Biochemist: The target is a metal-dependent hydrolase from Peptoniphilus, possibly just one domain of it, with this sequence: MKVQFIHHSSYRIETADRVLVFDYTEGPLDLPTDKAIYFVATHGHGDHFNPEIYRHRDRAQYILSFDIDDPIEDAHILHTDETIEVDGMVFHGFGSTDEGLSILVEIDGKTIYHSGDLNFWLWPRYSAEDIEAMAQDFMREADKAAAFAPIDVVMGIVDPRMKDFYYLSSEYFLRKLKPRHFFPLHLWGDFPLSQAFRDKFEEAYATEIHSLKEDGEVFDINIQ

The starting design is a 64-residue minibinder: MSEEEREFERRAEAAIREYGPNSPDALAEFFRLVVEFKREHGLPDISAAEVLEQYSEAADRRLR

The predicted pose of the binder on its target:
Amino acid sequence: MKVQFIHHSSYRIETADRVLVFDYTEGPLDLPTDKAIYFVATHGHGDHFNPEIYRHRDRAQYILSFDIDDPIEDAHILHTDETIEVDGMVFHGFGSTDEGLSILVEIDGKTIYHSGDLNFWLWPRYSAEDIEAMAQDFMREADKAAAFAPIDVVMGIVDPRMKDFYYLSSEYFLRKLKPRHFFPLHLWGDFPLSQAFRDKFEEAYATEIHSLKEDGEVFDINIQ
Amino acid sequence: MSEEEREFERRAEAAIREYGPNSPDALAEFFRLVVEFKREHGLPDISAAEVLEQYSEAADRRLR
């Protein structure tokens, strides 16, 4: 399996016969002509969704969160707590602490999770009550995916705007989802923060924690 | 120092010990305890930034 970090929250997952592209907005887009192509969007915010993906409508399928406006006619729409099947893949829509969904995909006996904007958000304007409610909402939605633990690939938020607590959400993913491989997203170009996250947790968990150095980086992983 | 404050500190330290200082579980419990204490004593709102600072100090004591 190949995993490519494209940009920001966008990842490309390549199997023997399929390519899944999550939350594409911009950056390199390698679409092999001999594989089936699937675009997956967790929500409609501009840092997770770009309608430019629709230029591939003649060969690709689209799995789109319910919150995306004006979806292409043949798109598969996924709702919170809904499960849909597309070409033998099973997509599970779980909630978010922002817009849209966190998504788990069952493909070829493997599990792939993209957090979308499911995060422990710690905005300066929040009260203590707001933070407590945020924590409960975050853990509730993450626990839905934990029913599938151990998950083969987890793509989760590591966001420098959370400052000293940048790691909270993805520590929970490591501990509860028990991923074989973890990939950071939502870095806002702060790639050194992904290395800091790996350094902090690599001895505490069996997970192979990946760090990023640049857009377009490709990882060959063995999920056997 | 009041008995209520000592009890708050004991519960906060217990949560950090149970879940670890880096877990959202420990932070969630710490925030829940702050909200509970504030409500029970009629105290004014406290900013999330102040609570996070108190949490960081408690977690650092645990690690030493």

Where does it sit?

Structural biologist: On a patch of helices and loops, where hydrophobic target residues such as F120, I131, F165, L168 and Y172 lie beside charged ones such as E129, E132, R175 and K200. The binder meets it mainly with helix 2, the preceding loop and helix 3. All structures and outcomes here are computed rather than measured, and real binding may differ.

Biochemist: Each candidate is made from, and compared with, the best design so far, the template. What's your best estimate: does R32→I strengthen, weaken or preserve binding?

Structural biologist: It weakens it, by this estimate. R32, on binder helix 2, rests against the target's E132, and with isoleucine the binder can't be placed reliably. Losing a positive charge beside a glutamate may be the cost.

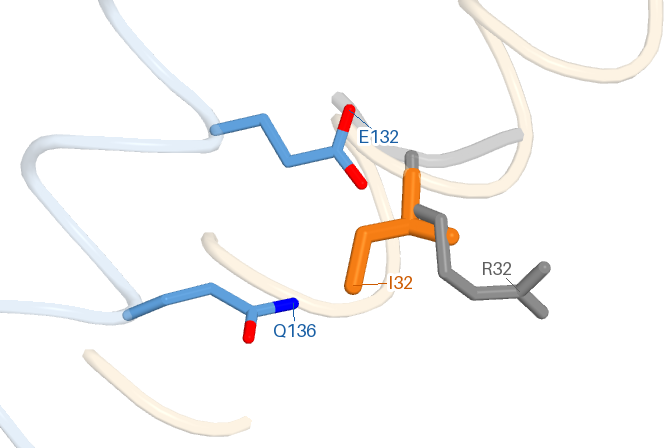
R32→I near target E132 and Q136, with the old side chain gray, the new one orange and target residues blue. Each close-up shows one of several predicted models, with close polar atoms joined by dashes; the text counts only contacts that most of the models share.

Biochemist: Should L27→Y be considered a gain-of-binding swap?

Structural biologist: No, it's predicted to lose binding. L27, on helix 2, nestles against the target's F120 and F165. No dependable pose emerges for the candidate, but tyrosine may be too bulky or polar for that spot.

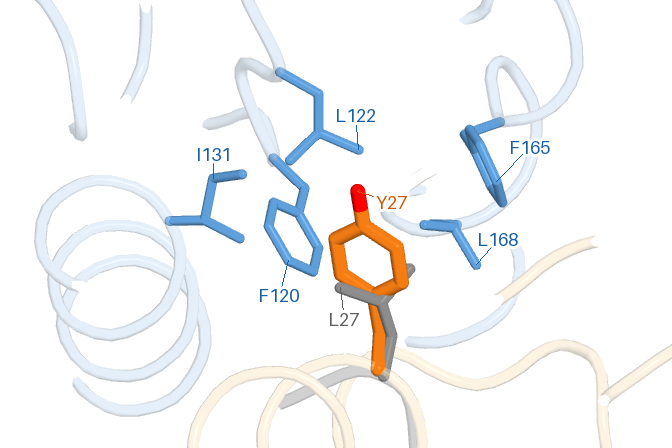
L27→Y with target F120, F165 and L168.

Biochemist: Is it true that A48→Q would leave binding unaffected?

Structural biologist: No, binding is expected to drop. A48, on helix 3, touches the target's I131. Where glutamine would sit is uncertain; perhaps a space that suits a methyl group can't take a long polar side chain.

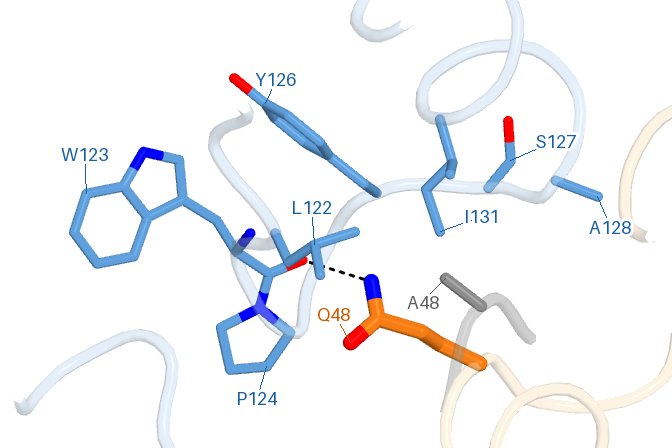
A48→Q with target L122, Y126 and I131.

Biochemist: Where does D25→E land relative to the template?

Structural biologist: Above it in the predictions, so it becomes the template. This helix 2 residue keeps its contact with the target's Y172 and its salt bridge to R175, and now reaches M139 too. The extra methylene probably adds packing while preserving the charge pair.

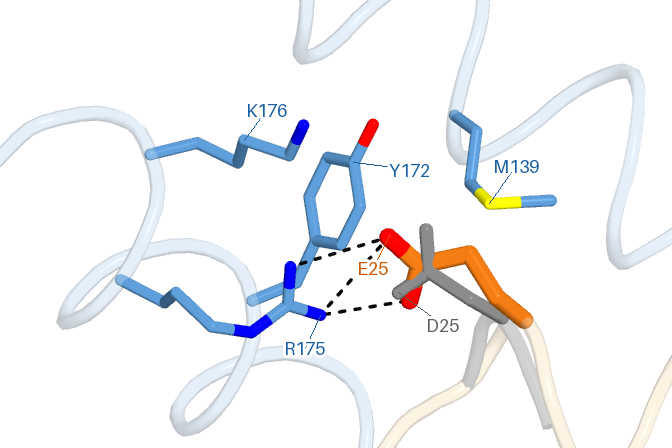
D25→E with target M139, Y172 and R175.

Biochemist: Does P21→E/L27→E/L52→Y compromise recognition of the target?

Structural biologist: Yes, predicted recognition is badly compromised. In the template, loop residue P21 grazes the target's Y167, L27 meets F120 and F165, and L52 on helix 3 also meets F165. The candidate has no trustworthy placement. Burying a charge at position 27 is a plausible culprit, but the swaps can't be judged separately.

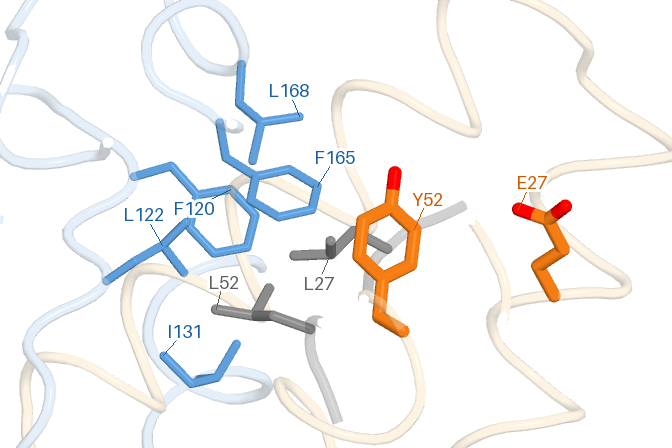
L27→E/L52→Y laid onto the template's pose, with target F120, F165 and L168.

Biochemist: What's the verdict on P24→I?

Structural biologist: Favourable: modelled binding improves, and the swap is kept. P24, on helix 2, contacts the target's F120, M139, L168 and Y172. Isoleucine gives up L168, retains the rest and adds A135 and F138, so it seems to fill this hydrophobic hollow more fully.

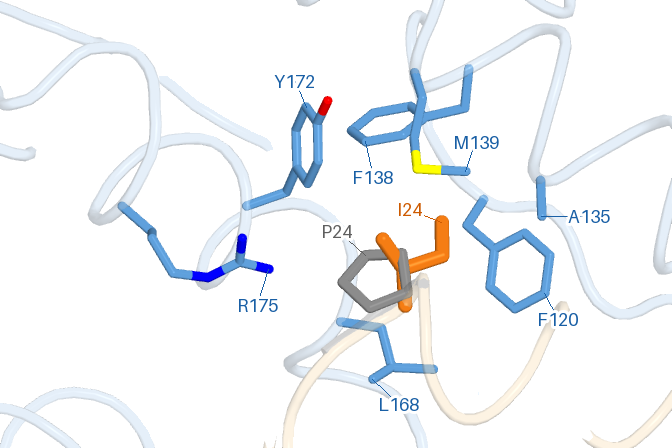
P24→I with target F120, A135, F138, M139 and Y172.

Biochemist: Would you estimate that N22→A strengthens, weakens or preserves binding?

Structural biologist: Weakens, by this prediction, so asparagine stays. In the binder's loop, N22 lies against the target's Y167 and F201 and hydrogen-bonds to K200. Alanine still touches the rings but loses the hydrogen bond, which suggests the polar contact matters.

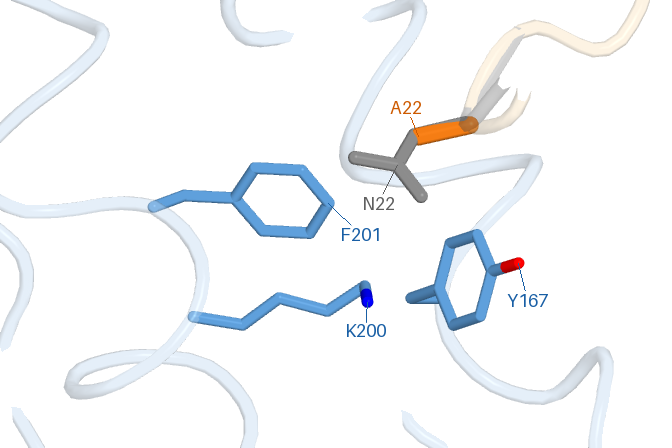
N22→A with target Y167, K200 and F201.

Biochemist: Does A12→G count as a gain of binding?

Structural biologist: No, it's predicted to be neutral, and the template stands. Position 12, on helix 1, has no consistent contact with the target before or after.

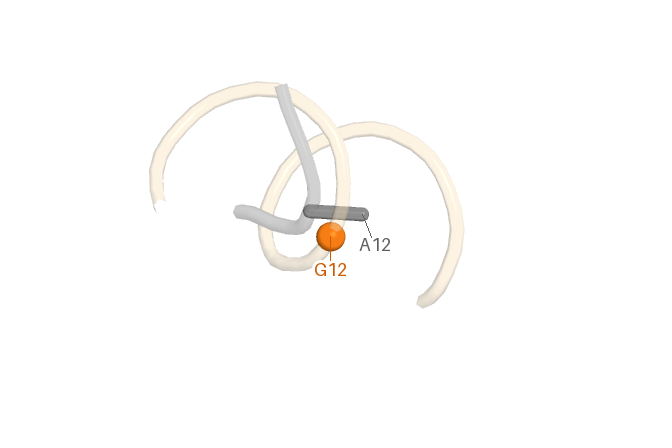
A12→G, with no target residue close enough to draw.

Biochemist: Would N22→D leave binding unaffected?

Structural biologist: Yes, essentially unaffected in the prediction, so it isn't adopted here. Aspartate keeps the loop against the target's Y167 and F201, hydrogen-bonds to Y167, and meets K200 through packing and a salt bridge in place of asparagine's hydrogen bond. Those contacts look attractive and don't explain the lack of gain.

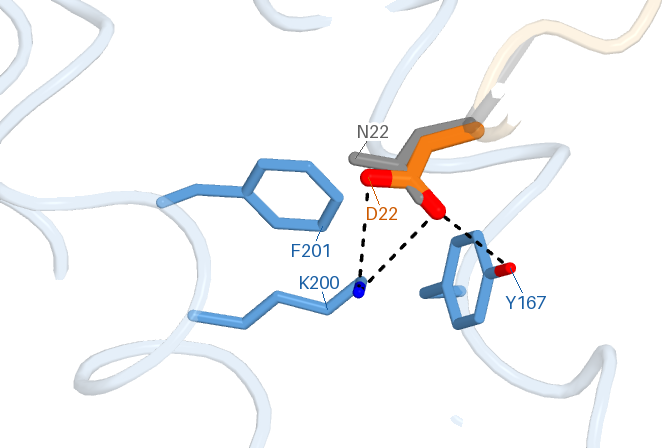
N22→D with target Y167, K200 and F201.

Biochemist: Where does the V35→I candidate land against the template?

Structural biologist: Above it, as computed, and it carries forward. Either side chain on helix 2 contacts the target's A128 and E129, while binder R32 now loses touch with target E132. The added carbon may give a snugger fit, though the contacts alone don't account for the improvement.

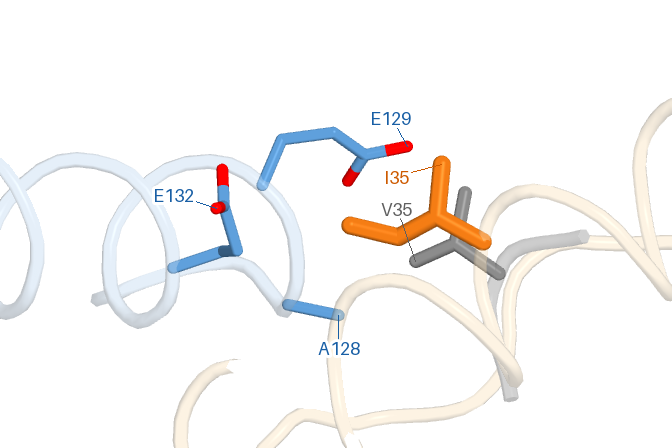
V35→I with target A128, E129 and E132.

Biochemist: Does S2→T/N22→D/L27→V compromise recognition?

Structural biologist: No, predicted recognition improves, and all three swaps enter the template. Position 2, near the binder's N-terminus, makes no lasting contact either way. N22, which in this template only leans on the target's Y167 and F201, becomes an aspartate that also hydrogen-bonds to Y167 and forms a salt bridge with K200. At position 27, valine keeps target F120 and trades F165 for L168.

A compact hydrophobic residue may fit better there. Still, L27→V never appears alone, and the neutral result for N22→D comes from an earlier template, so no single swap gets the credit.

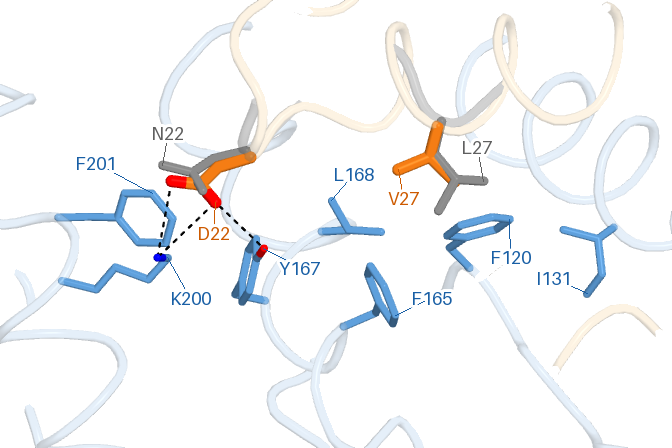
N22→D/L27→V with target F120, F165, Y167, L168 and K200.

Biochemist: And the verdict on S23→F/I24→L/F31→Y?

Structural biologist: Unfavourable, with far weaker predicted binding. In the template, loop residue S23 skims the target's L168, E171 and R175, I24 fills the hollow around F138 and M139, and F31 on helix 2 lies against A128, I131 and E132. The candidate's pose is too uncertain to read. Added bulk, altered branching or the new hydroxyl could each disturb the fit.

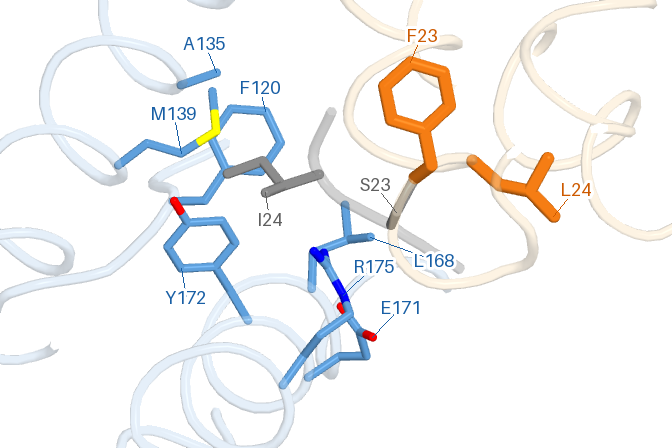
S23→F/I24→L laid onto the template's pose, with target F120, M139, L168, E171 and R175.

Biochemist: What's your estimate for E9→V: is binding strengthened, weakened or preserved?

Structural biologist: Preserved, by this estimate, and the template is unchanged. Neither residue at this helix 1 position engages the target steadily.

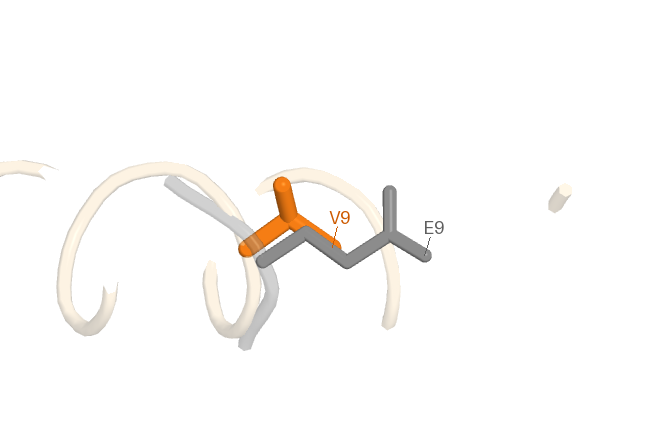
E9→V, with no target residue near enough to show.

Biochemist: Should F31→W be considered a gain-of-binding candidate?

Structural biologist: No, it's predicted to lose a great deal of binding, so phenylalanine stays. Tryptophan still contacts the target's A128 and I131 but exchanges E132 for L122, and binder K38 loses its salt bridge to target E129. The larger ring may nudge helix 2 out of position.

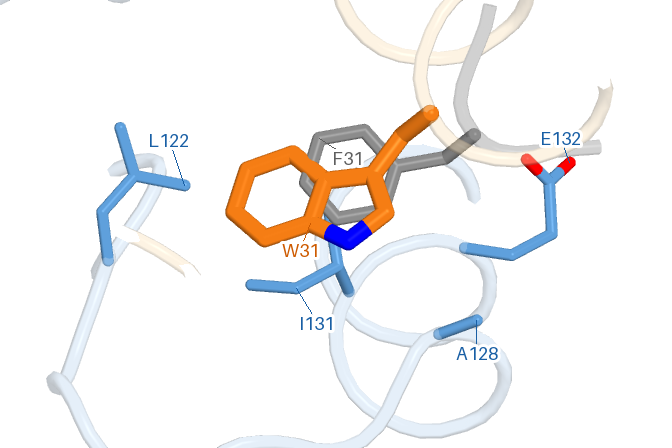
F31→W with target L122, A128, I131 and E132.

Biochemist: Is it true that S47→T would leave binding as it is?

Structural biologist: Yes, expected binding is about the same, and the swap isn't kept. This binder loop position makes no persistent target contact as serine or threonine.

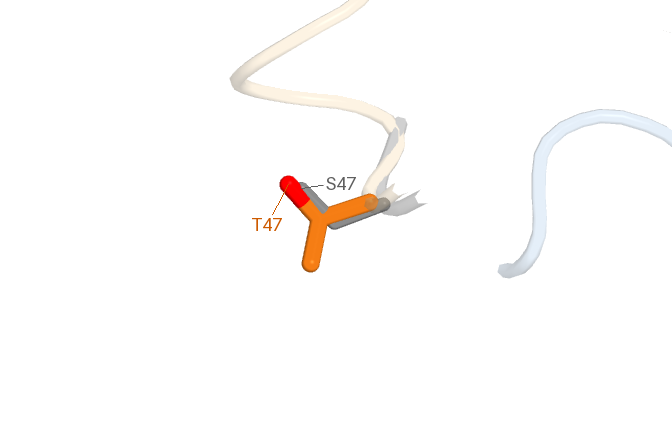
S47→T, with no target residue within drawing range.

Biochemist: Which design is best overall?

Structural biologist: The one carrying S2→T/N22→D/P24→I/D25→E/L27→V/V35→I. It's predicted to bind far better than the start, with a confidently modelled interface: MTEEEREFERRAEAAIREYGPDSIEAVAEFFRLVIEFKREHGLPDISAAEVLEQYSEAADRRLR

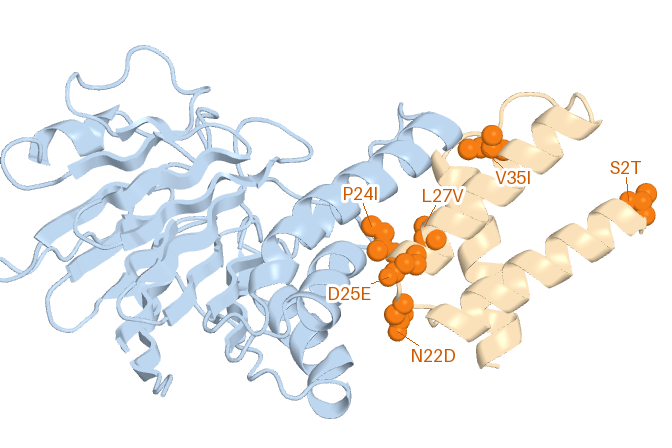
The final complex, with the target pale blue, the binder pale orange and side chains that differ from the start as orange spheres.

Biochemist: So what does this target want from a binder?

Structural biologist: The predictions favour a closely fitted hydrophobic face on helix 2. That means isoleucine at 24 reaching the target's F138 and M139, phenylalanine at 31 against I131, and isoleucine at 35 over A128 and E129. Position 27 suits an aliphatic residue beside target F120, with valine in the best combination. On helix 3, small A48 meets the target's I131, while L52 and Y55 cover F165.

Around that face, they favour complementary polar groups: binder E25 for target R175, binder K38 for target E129, and aspartate or asparagine at 22 near target Y167 and K200.

They argue against tyrosine at 27, glutamine at 48 and especially tryptophan at 31, and against alanine at 22 or isoleucine at 32. The combinations containing L27→E or F31→Y fare very poorly, though blame there is unresolved. Single swaps away from the interface make little predicted difference.